Client: Which surface of the DNA repair protein RadC does this minibinder cover?

The target is MSASNKVADTTPSALAQYASIQDDPLIREAIRLLEKRIFKRGTKLSGPDGARDYLRLKLAGEALEVFAVLFLDTKHHVIAYEPMFHGTIDGASVYPRAVLKRAIEHNCSAVIFAHNHPSGTTKPSHADKEITSRLKSVLELVDVRVLDHFIVGKGTPFSFAETGLL

The starting binder is MRLRKVSSRPVRSPRAAIERLDRRVRRGDHLEKLAQAGPSAALFEDTRTEHLYVVRNGRLVELEFV

Predicted complex (target, then binder):
């Protein structure tokens, strides 16, 4: 998943060039603090802002496209974050059966999707819209709500919900 | 690929419904358990038809790919 384990040089600065963003001490601490707030008992996600910051940080270091799912309970507390599909994200690479399986295993009531564009664009492709619609249709059949889908690139992640695509 | 709901029915005991499906798995029917959350939620697949059976929220739901 991460390209950070490659070592081509023994100097400290060269080794740092191969570390993923997720290995950066500042980024890891920011993630830790956000997870403490998000997973804290009695705290729930209110709208897209809480999840946006967390998902932006979790996906910022990914060198390839990663499609991830945030699983939420009935009170919208986070149960789990799972990066589920890697590589080019399209209708053939995203498997609704796999998402359904994880949703049942977590017994979640809602989900938030996210994926990154390593190019930096936050604009949804046609494939992104089709994938979102397909997954929403599947999960609604078993009473799991899709609350949002974020596209992470450069700048503020794009929200399907805030733009009316959900 | 999309899924559609073939049927949905209430079950008085989700635990008993899951146990019935588990017995089909154990006796070698073409059924496989894919997931379970406690005594009340589970996902099964008929490996011949690829239909999915979901026990959740007091219901048994059958899904098929279209």
């Amino acid at each position: 998943m991460s390209a950070s384990n490659k070592v081509a040089d023994t100097t400290p600065s060269a080794l740092a060039q191969y570390a993923s963003i997720q290995d950066d001490p500042l980024i890891r601490e920011a993630i830790r603090l956000l997870e403490k707030r998000i997973f804290k008992r009695g705290t729930k996600l209110s709208g897209p802002d809480g999840a946006r910051d967390y998902l932006r940080l979790k996906l910022a270091g990914e060198a390839l496209e990663v499609f991830a799912v945030l699983f939420l309970d009935t009170k919208h507390h986070v149960i789990a974050y799972e990066p589920m599909f890697h590589g080019t994200i399209d209708g053939a690479s995203v498997y609704p059966r796999a998402v359904l399986k994880r949703a049942i295993e977590h017994n979640c009531s809602a989900v938030i999707f996210a994926h990154n564009h390593p190019s930096g664009t936050t604009k949804p492709s046609h494939a992104d819209k089709e994938i979102t619609s397909r997954l929403k249709s599947v999960l609604e059949l078993v009473d799991v709500r899709v609350l949002d889908h974020f596209i992470v690139g450069k700048g503020t992640p794009f929200s399907f919900a805030e733009t009316g695509l959900l | 690929m999309r899924l559609r709901k073939v049927s949905s029915r209430p079950v008085r005991s989700p635990r008993a419904a899951i146990e019935r499906l588990d017995r089909r798995v154990r006796r070698g029917d073409h059924l496989e358990k894919l997931a379970q959350a406690g005594p009340s939620a589970a996902l099964f697949e008929d490996t011949r038809t690829e239909h999915l059976y979901v026990v959740r929220n007091g219901r048994l739901v059958e899904l098929e790919f279209v």

Consultant: Its strands lie across two target helices and nearby loops. There RadC offers hydrophobic Leu100, Ile104, Val138, Leu141 and Val142, alongside polar Arg97, Lys101, Glu105 and Asn107. All structures and binding effects here are computed, not measured. Each mutant is made from the template, the best design so far, and its mutations are kept only if it ranks higher.

Client: What about L3I with A35M? Binder Leu3 touches target Val138, and Ala35 rests against target Lys101, Ile104 and Glu105.

Consultant: This mutant ranks far lower, with no reliable placement on RadC. Methionine may be too long to fit against the helix, though L3I could also contribute.

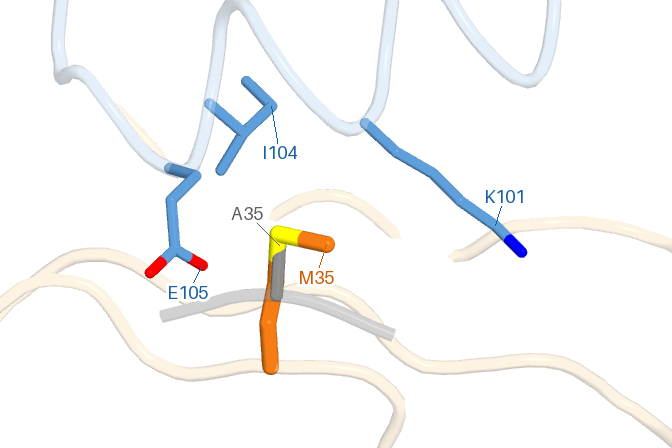
A35M beside target Lys101, Ile104 and Glu105, with the old side chain gray, the new orange and target residues blue. Here and below, any dashes link polar atoms that lie close in one sampled model; the description keeps to bonds found in a majority of the models.

Client: And P14N, R26E, S40D and F65K? Only Phe65 has a steady partner, target Arg97.

Consultant: The set is predicted to be helpful and becomes the template. Lys65 loses that contact, while Asp40 grazes target Asn107, where binder Ala41 takes over from Ala37. Binder Met1 now meets target Pro96 and Arg97. No single mutation can be credited.

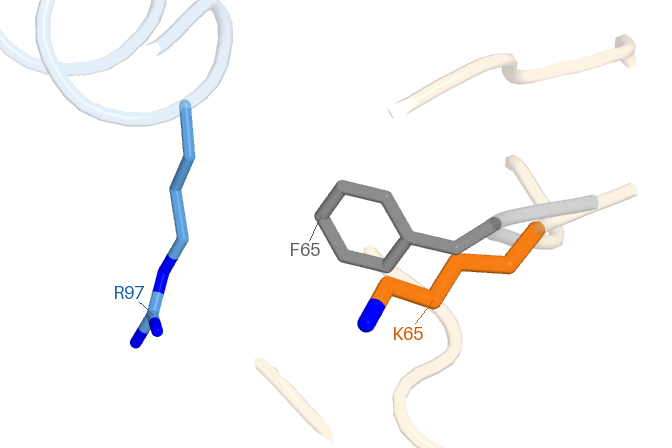
F65K beside target Arg97.

Client: What of V54S with R56K? Val54 contacts target Ile104 and Val142, while Arg56 hydrogen-bonds to target Asn107 and the backbone of Cys108 and Val142.

Consultant: Together they are predicted to be very harmful, leaving no trustworthy complex. Serine probably gives up hydrophobic contact, and lysine lacks arginine's broad array of hydrogen-bond donors.

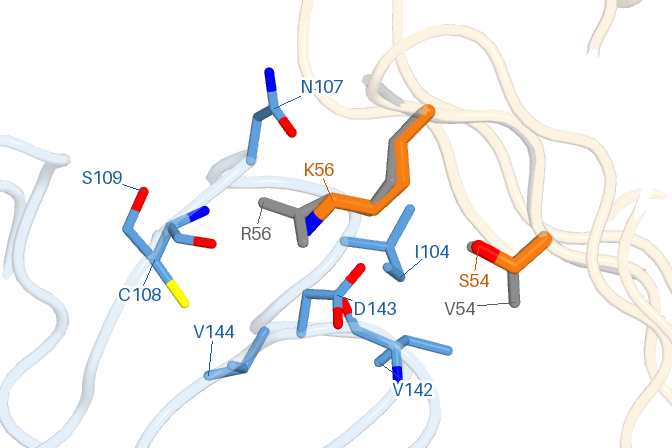
V54S and R56K with target Ile104, Asn107, Cys108 and Val142.

Client: How about A35Y with L43Q? Both original residues touch target Lys101 and Ile104, and Leu43 also reaches target Leu100.

Consultant: The pair ranks much lower, and the binder's position becomes uncertain. Tyrosine may crowd the helix, or polar glutamine may suit the hydrophobic patch poorly.

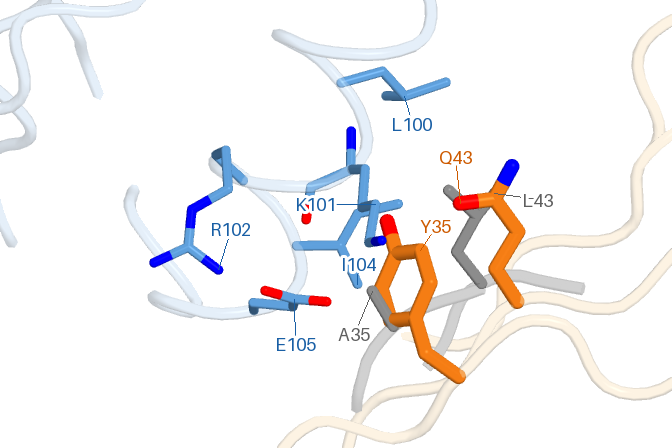
A35Y and L43Q with target Leu100, Lys101, Ile104 and Glu105.

Client: Binder Glu45 forms a salt bridge with target Arg97. What does E45W do?

Consultant: It is predicted to be severely harmful, with no convincing binding mode. Losing the charge pair is a likely cause, though tryptophan's bulk may matter too.

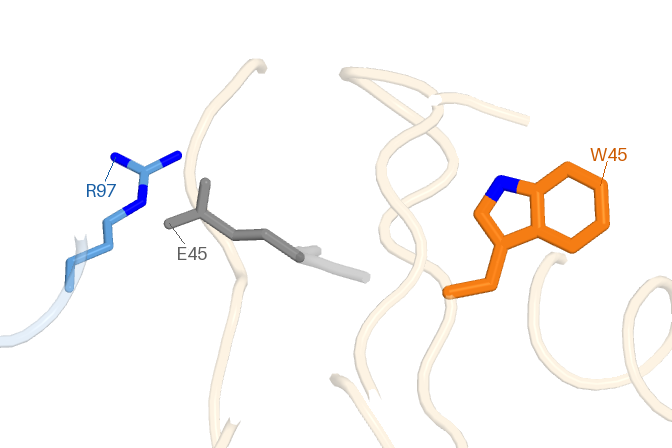
E45W beside target Arg97.

Client: And L3V with L43I? Leu3 lies against target Val138, and Leu43 against target Leu100, Lys101 and Ile104.

Consultant: That ranks far lower and cannot be placed reliably. Both replacements stay hydrophobic but branch next to the backbone, so shape or reach may matter at one or both sites.

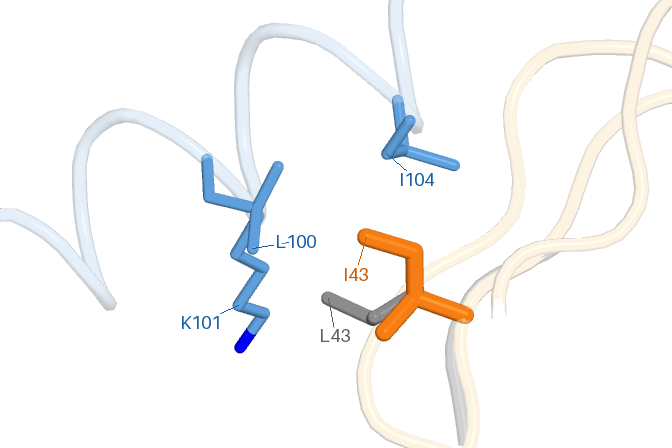
L43I with target Leu100, Lys101 and Ile104.

Client: What about A37E with L52F? In this template, Ala37 contacts target Glu105, and Leu52 brushes target Leu100.

Consultant: The combination is predicted to be very harmful, and no clear interface emerges. The new glutamate could repel target Glu105, or phenylalanine could need too much room.

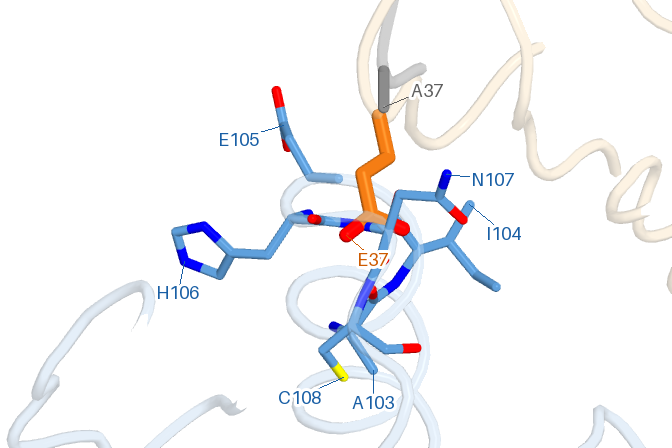
A37E near target Ile104, Glu105 and Asn107.

Client: Consider M1Y, K5R, L43F and E45P. Met1 touches target Pro96 and Arg97, Lys5 touches target Leu141, Leu43 covers the hydrophobic patch, and Glu45 makes the salt bridge.

Consultant: This mutant ranks much lower, without a dependable bound structure. Proline removes the charge and may distort the strand, but the larger side chains could share the blame.

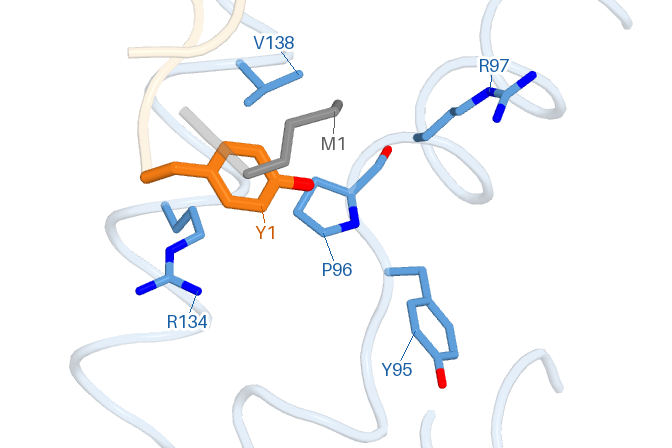
M1Y near target Pro96, Arg97 and Arg134.

Client: What of R20E and V25A? Both sit in the binder's helix, with no lasting target contact.

Consultant: They rank higher and join the template. Neither new residue engages RadC, so the contacts don't explain the gain.

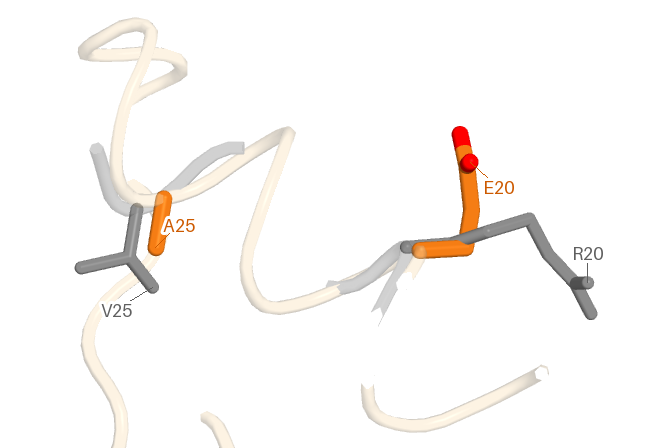
R20E and V25A, with no target residue close enough to draw.

Client: And R56K alone, at the arginine bonded to target Asn107, Cys108 and Val142?

Consultant: By itself it is predicted to be very harmful, leaving the binding mode unresolved. Positive charge is retained, which suggests that arginine's flat, branched tip is needed to bridge those partners.

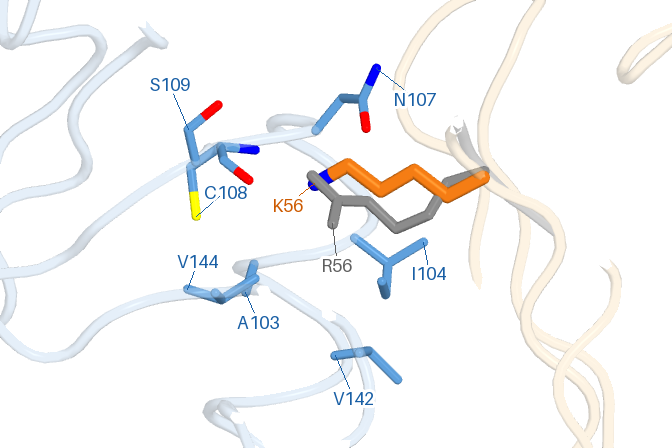
R56K with target Asn107, Cys108 and Val142.

Client: How does E50G fare? Glu50, on the binder's fourth strand, has no steady target partner.

Consultant: It is predicted to be helpful and is carried forward. Glycine has no partner either. It might ease a backbone constraint, but that is a guess.

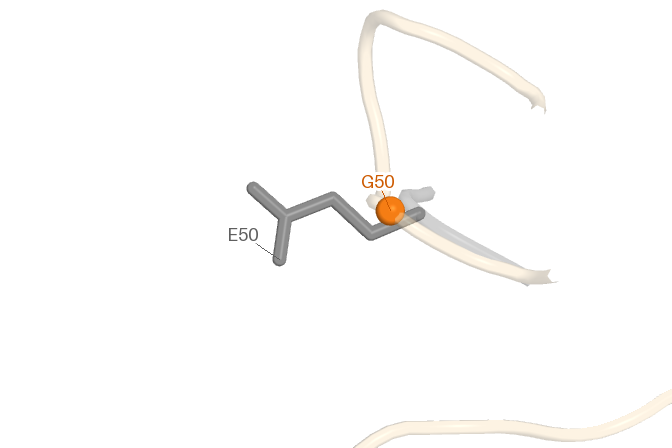
E50G, with no target residue within drawing range.

Client: What about Q36T with L43M? Gln36 makes a backbone hydrogen bond to target Glu105, and Leu43 contacts target Leu100, Lys101 and Ile104.

Consultant: This pair ranks higher, giving a new template. Met43 keeps the same partners, while Thr36 only skims target Glu105. Binder Val54 regains contact with target Ile104, and binder Leu34 leaves target Lys101. Flexible methionine may fit the patch better, though its effect can't be separated from threonine's.

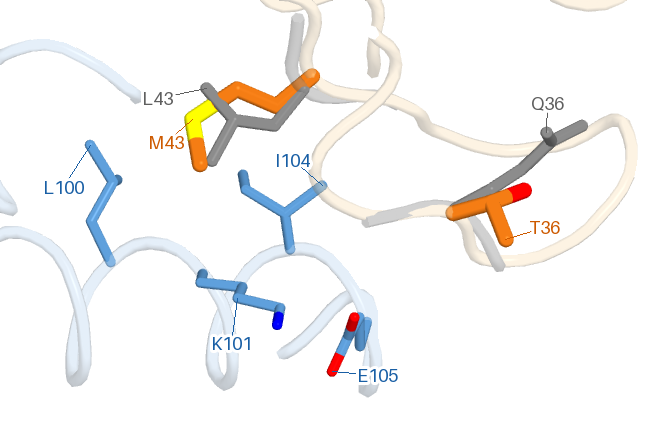
Q36T and L43M with target Leu100, Lys101, Ile104 and Glu105.

Client: And L3V, R4G, A42E and E45V? Leu3 lightly touches target Leu100, Val138 and Leu141, Arg4 grazes target Leu141, Ala42 brushes target Ile104, and Glu45 pairs with target Arg97.

Consultant: The mutant ranks far lower. The binder shifts, none of the new residues holds a contact, and binder Met1 and Ala41 lose theirs. The missing salt bridge is one plausible cause, and glycine may also loosen the first strand.

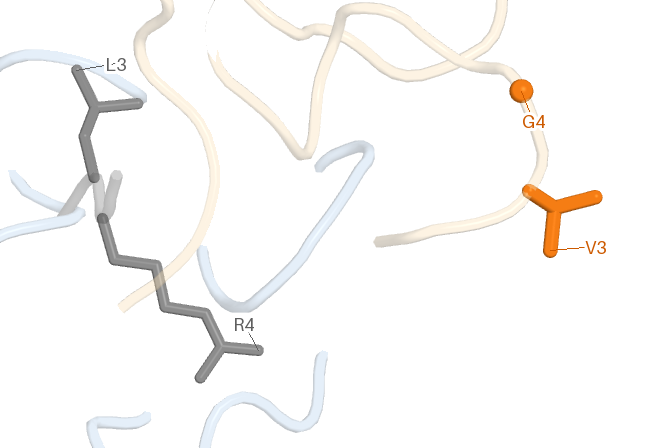
L3V and R4G, with no target residue close enough to draw.

Client: What does A42F do, given alanine's light contact with target Ile104?

Consultant: It is predicted to be highly harmful, with no credible placement. A light contact need not mean spare room, and the ring may not fit.

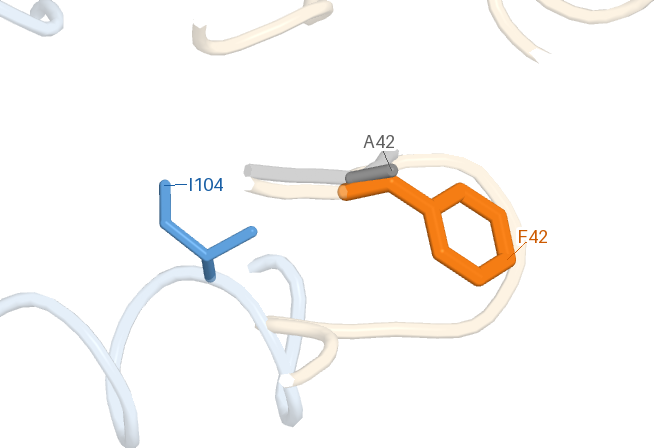
A42F beside target Ile104.

Client: How about K5L, T36Q, E45Q and R56K? Lys5 meets target Leu141, Thr36 skims target Glu105, Glu45 pairs with target Arg97, and Arg56 bonds to target Asn107, Cys108 and Val142.

Consultant: They rank much lower, and the interface is undefined. R56K could be enough, given its effect alone, and neutral Gln45 would also forfeit the charge pair.

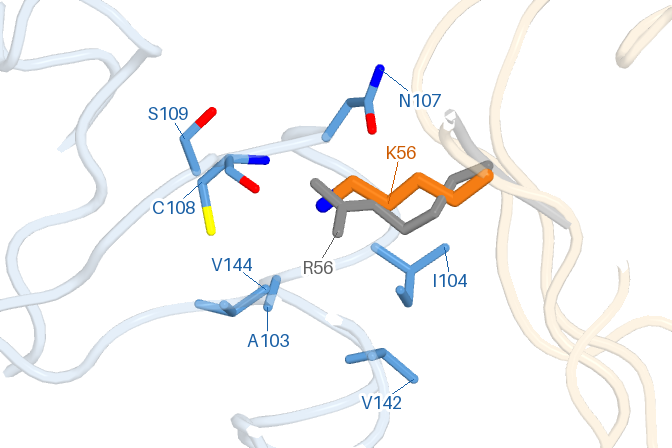
R56K near target Ile104, Asn107, Cys108 and Val142.

Client: And A35G, where alanine sits against target Lys101, Ile104 and Glu105?

Consultant: Removing that methyl group is predicted to be very harmful. The binder moves, Gly35 holds no contact, and binder Met1 leaves target Arg97. Alanine probably fills a small space, and it may steady the strand better than glycine.

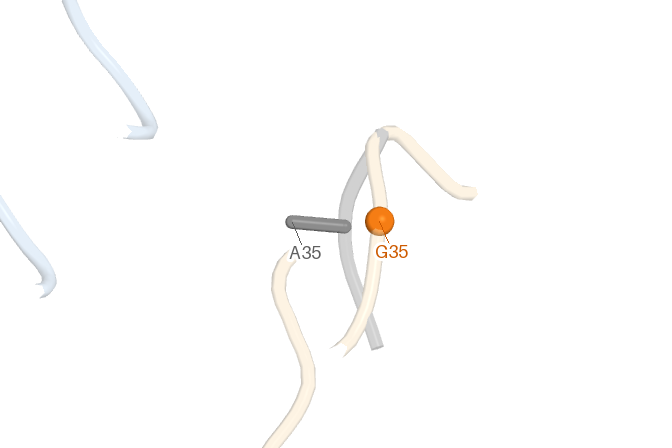
A35G, with no target residue within drawing range.

Client: What about M43H? Met43 lies on target Leu100, Lys101 and Ile104.

Consultant: It ranks far lower, yielding no reliable complex. A rigid, polar ring probably matches this surface poorly, since even the target lysine offers a hydrocarbon stem.

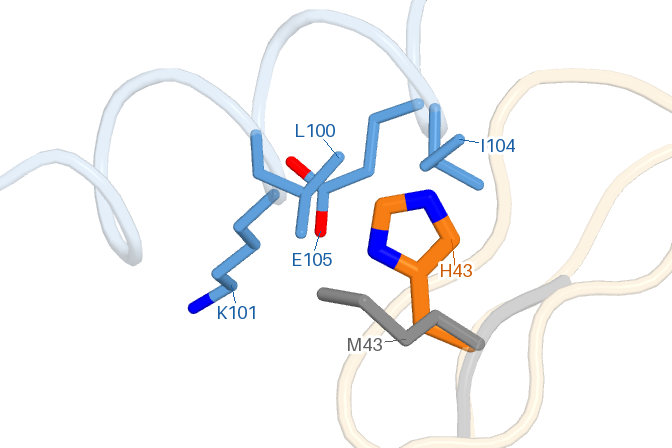
M43H with target Leu100, Lys101, Ile104 and Glu105.

Client: Which design is best overall?

Consultant: The template carrying P14N, R20E, V25A, R26E, Q36T, S40D, L43M, E50G and F65K. It ranks far higher than the start, and its interface is predicted with confidence.

Its sequence is MRLRKVSSRPVRSNRAAIEELDRRAERGDHLEKLATAGPDAAMFEDTRTGHLYVVRNGRLVELEKV

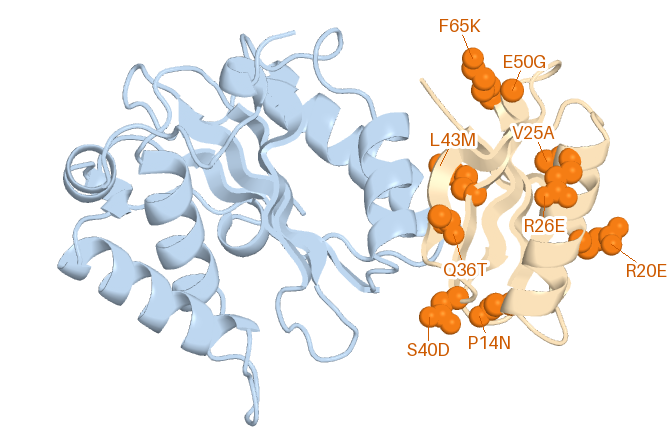
The final complex, with the target pale blue, the binder pale orange and side chains that differ from the start as orange spheres.

Client: So what does this target want from a binder?

Consultant: The predictions favor a closely fitted hydrophobic center around target Ile104. That means alanine at binder position 35, methionine or leucine at 43, and probably valine at 54. On either side they favor polar anchors: binder Glu45 for target Arg97, and binder Arg56 for target Asn107 and the backbone of Cys108 and Val142.

At the edges, binder Lys5 and Leu63 cover target Leu141, binder Ala41 meets target Asn107, and binder Met1 meets target Arg97. Binder Lys65 puts a like charge near that arginine, so it may not be ideal.

The predictions argue against lysine at binder position 56, glycine at 35, histidine at 43, and large rings at 42 or 45. Bulk at 35, other replacements at 43 and other ways of losing the charge at 45 also look unfavorable, though that evidence comes only from combined mutations.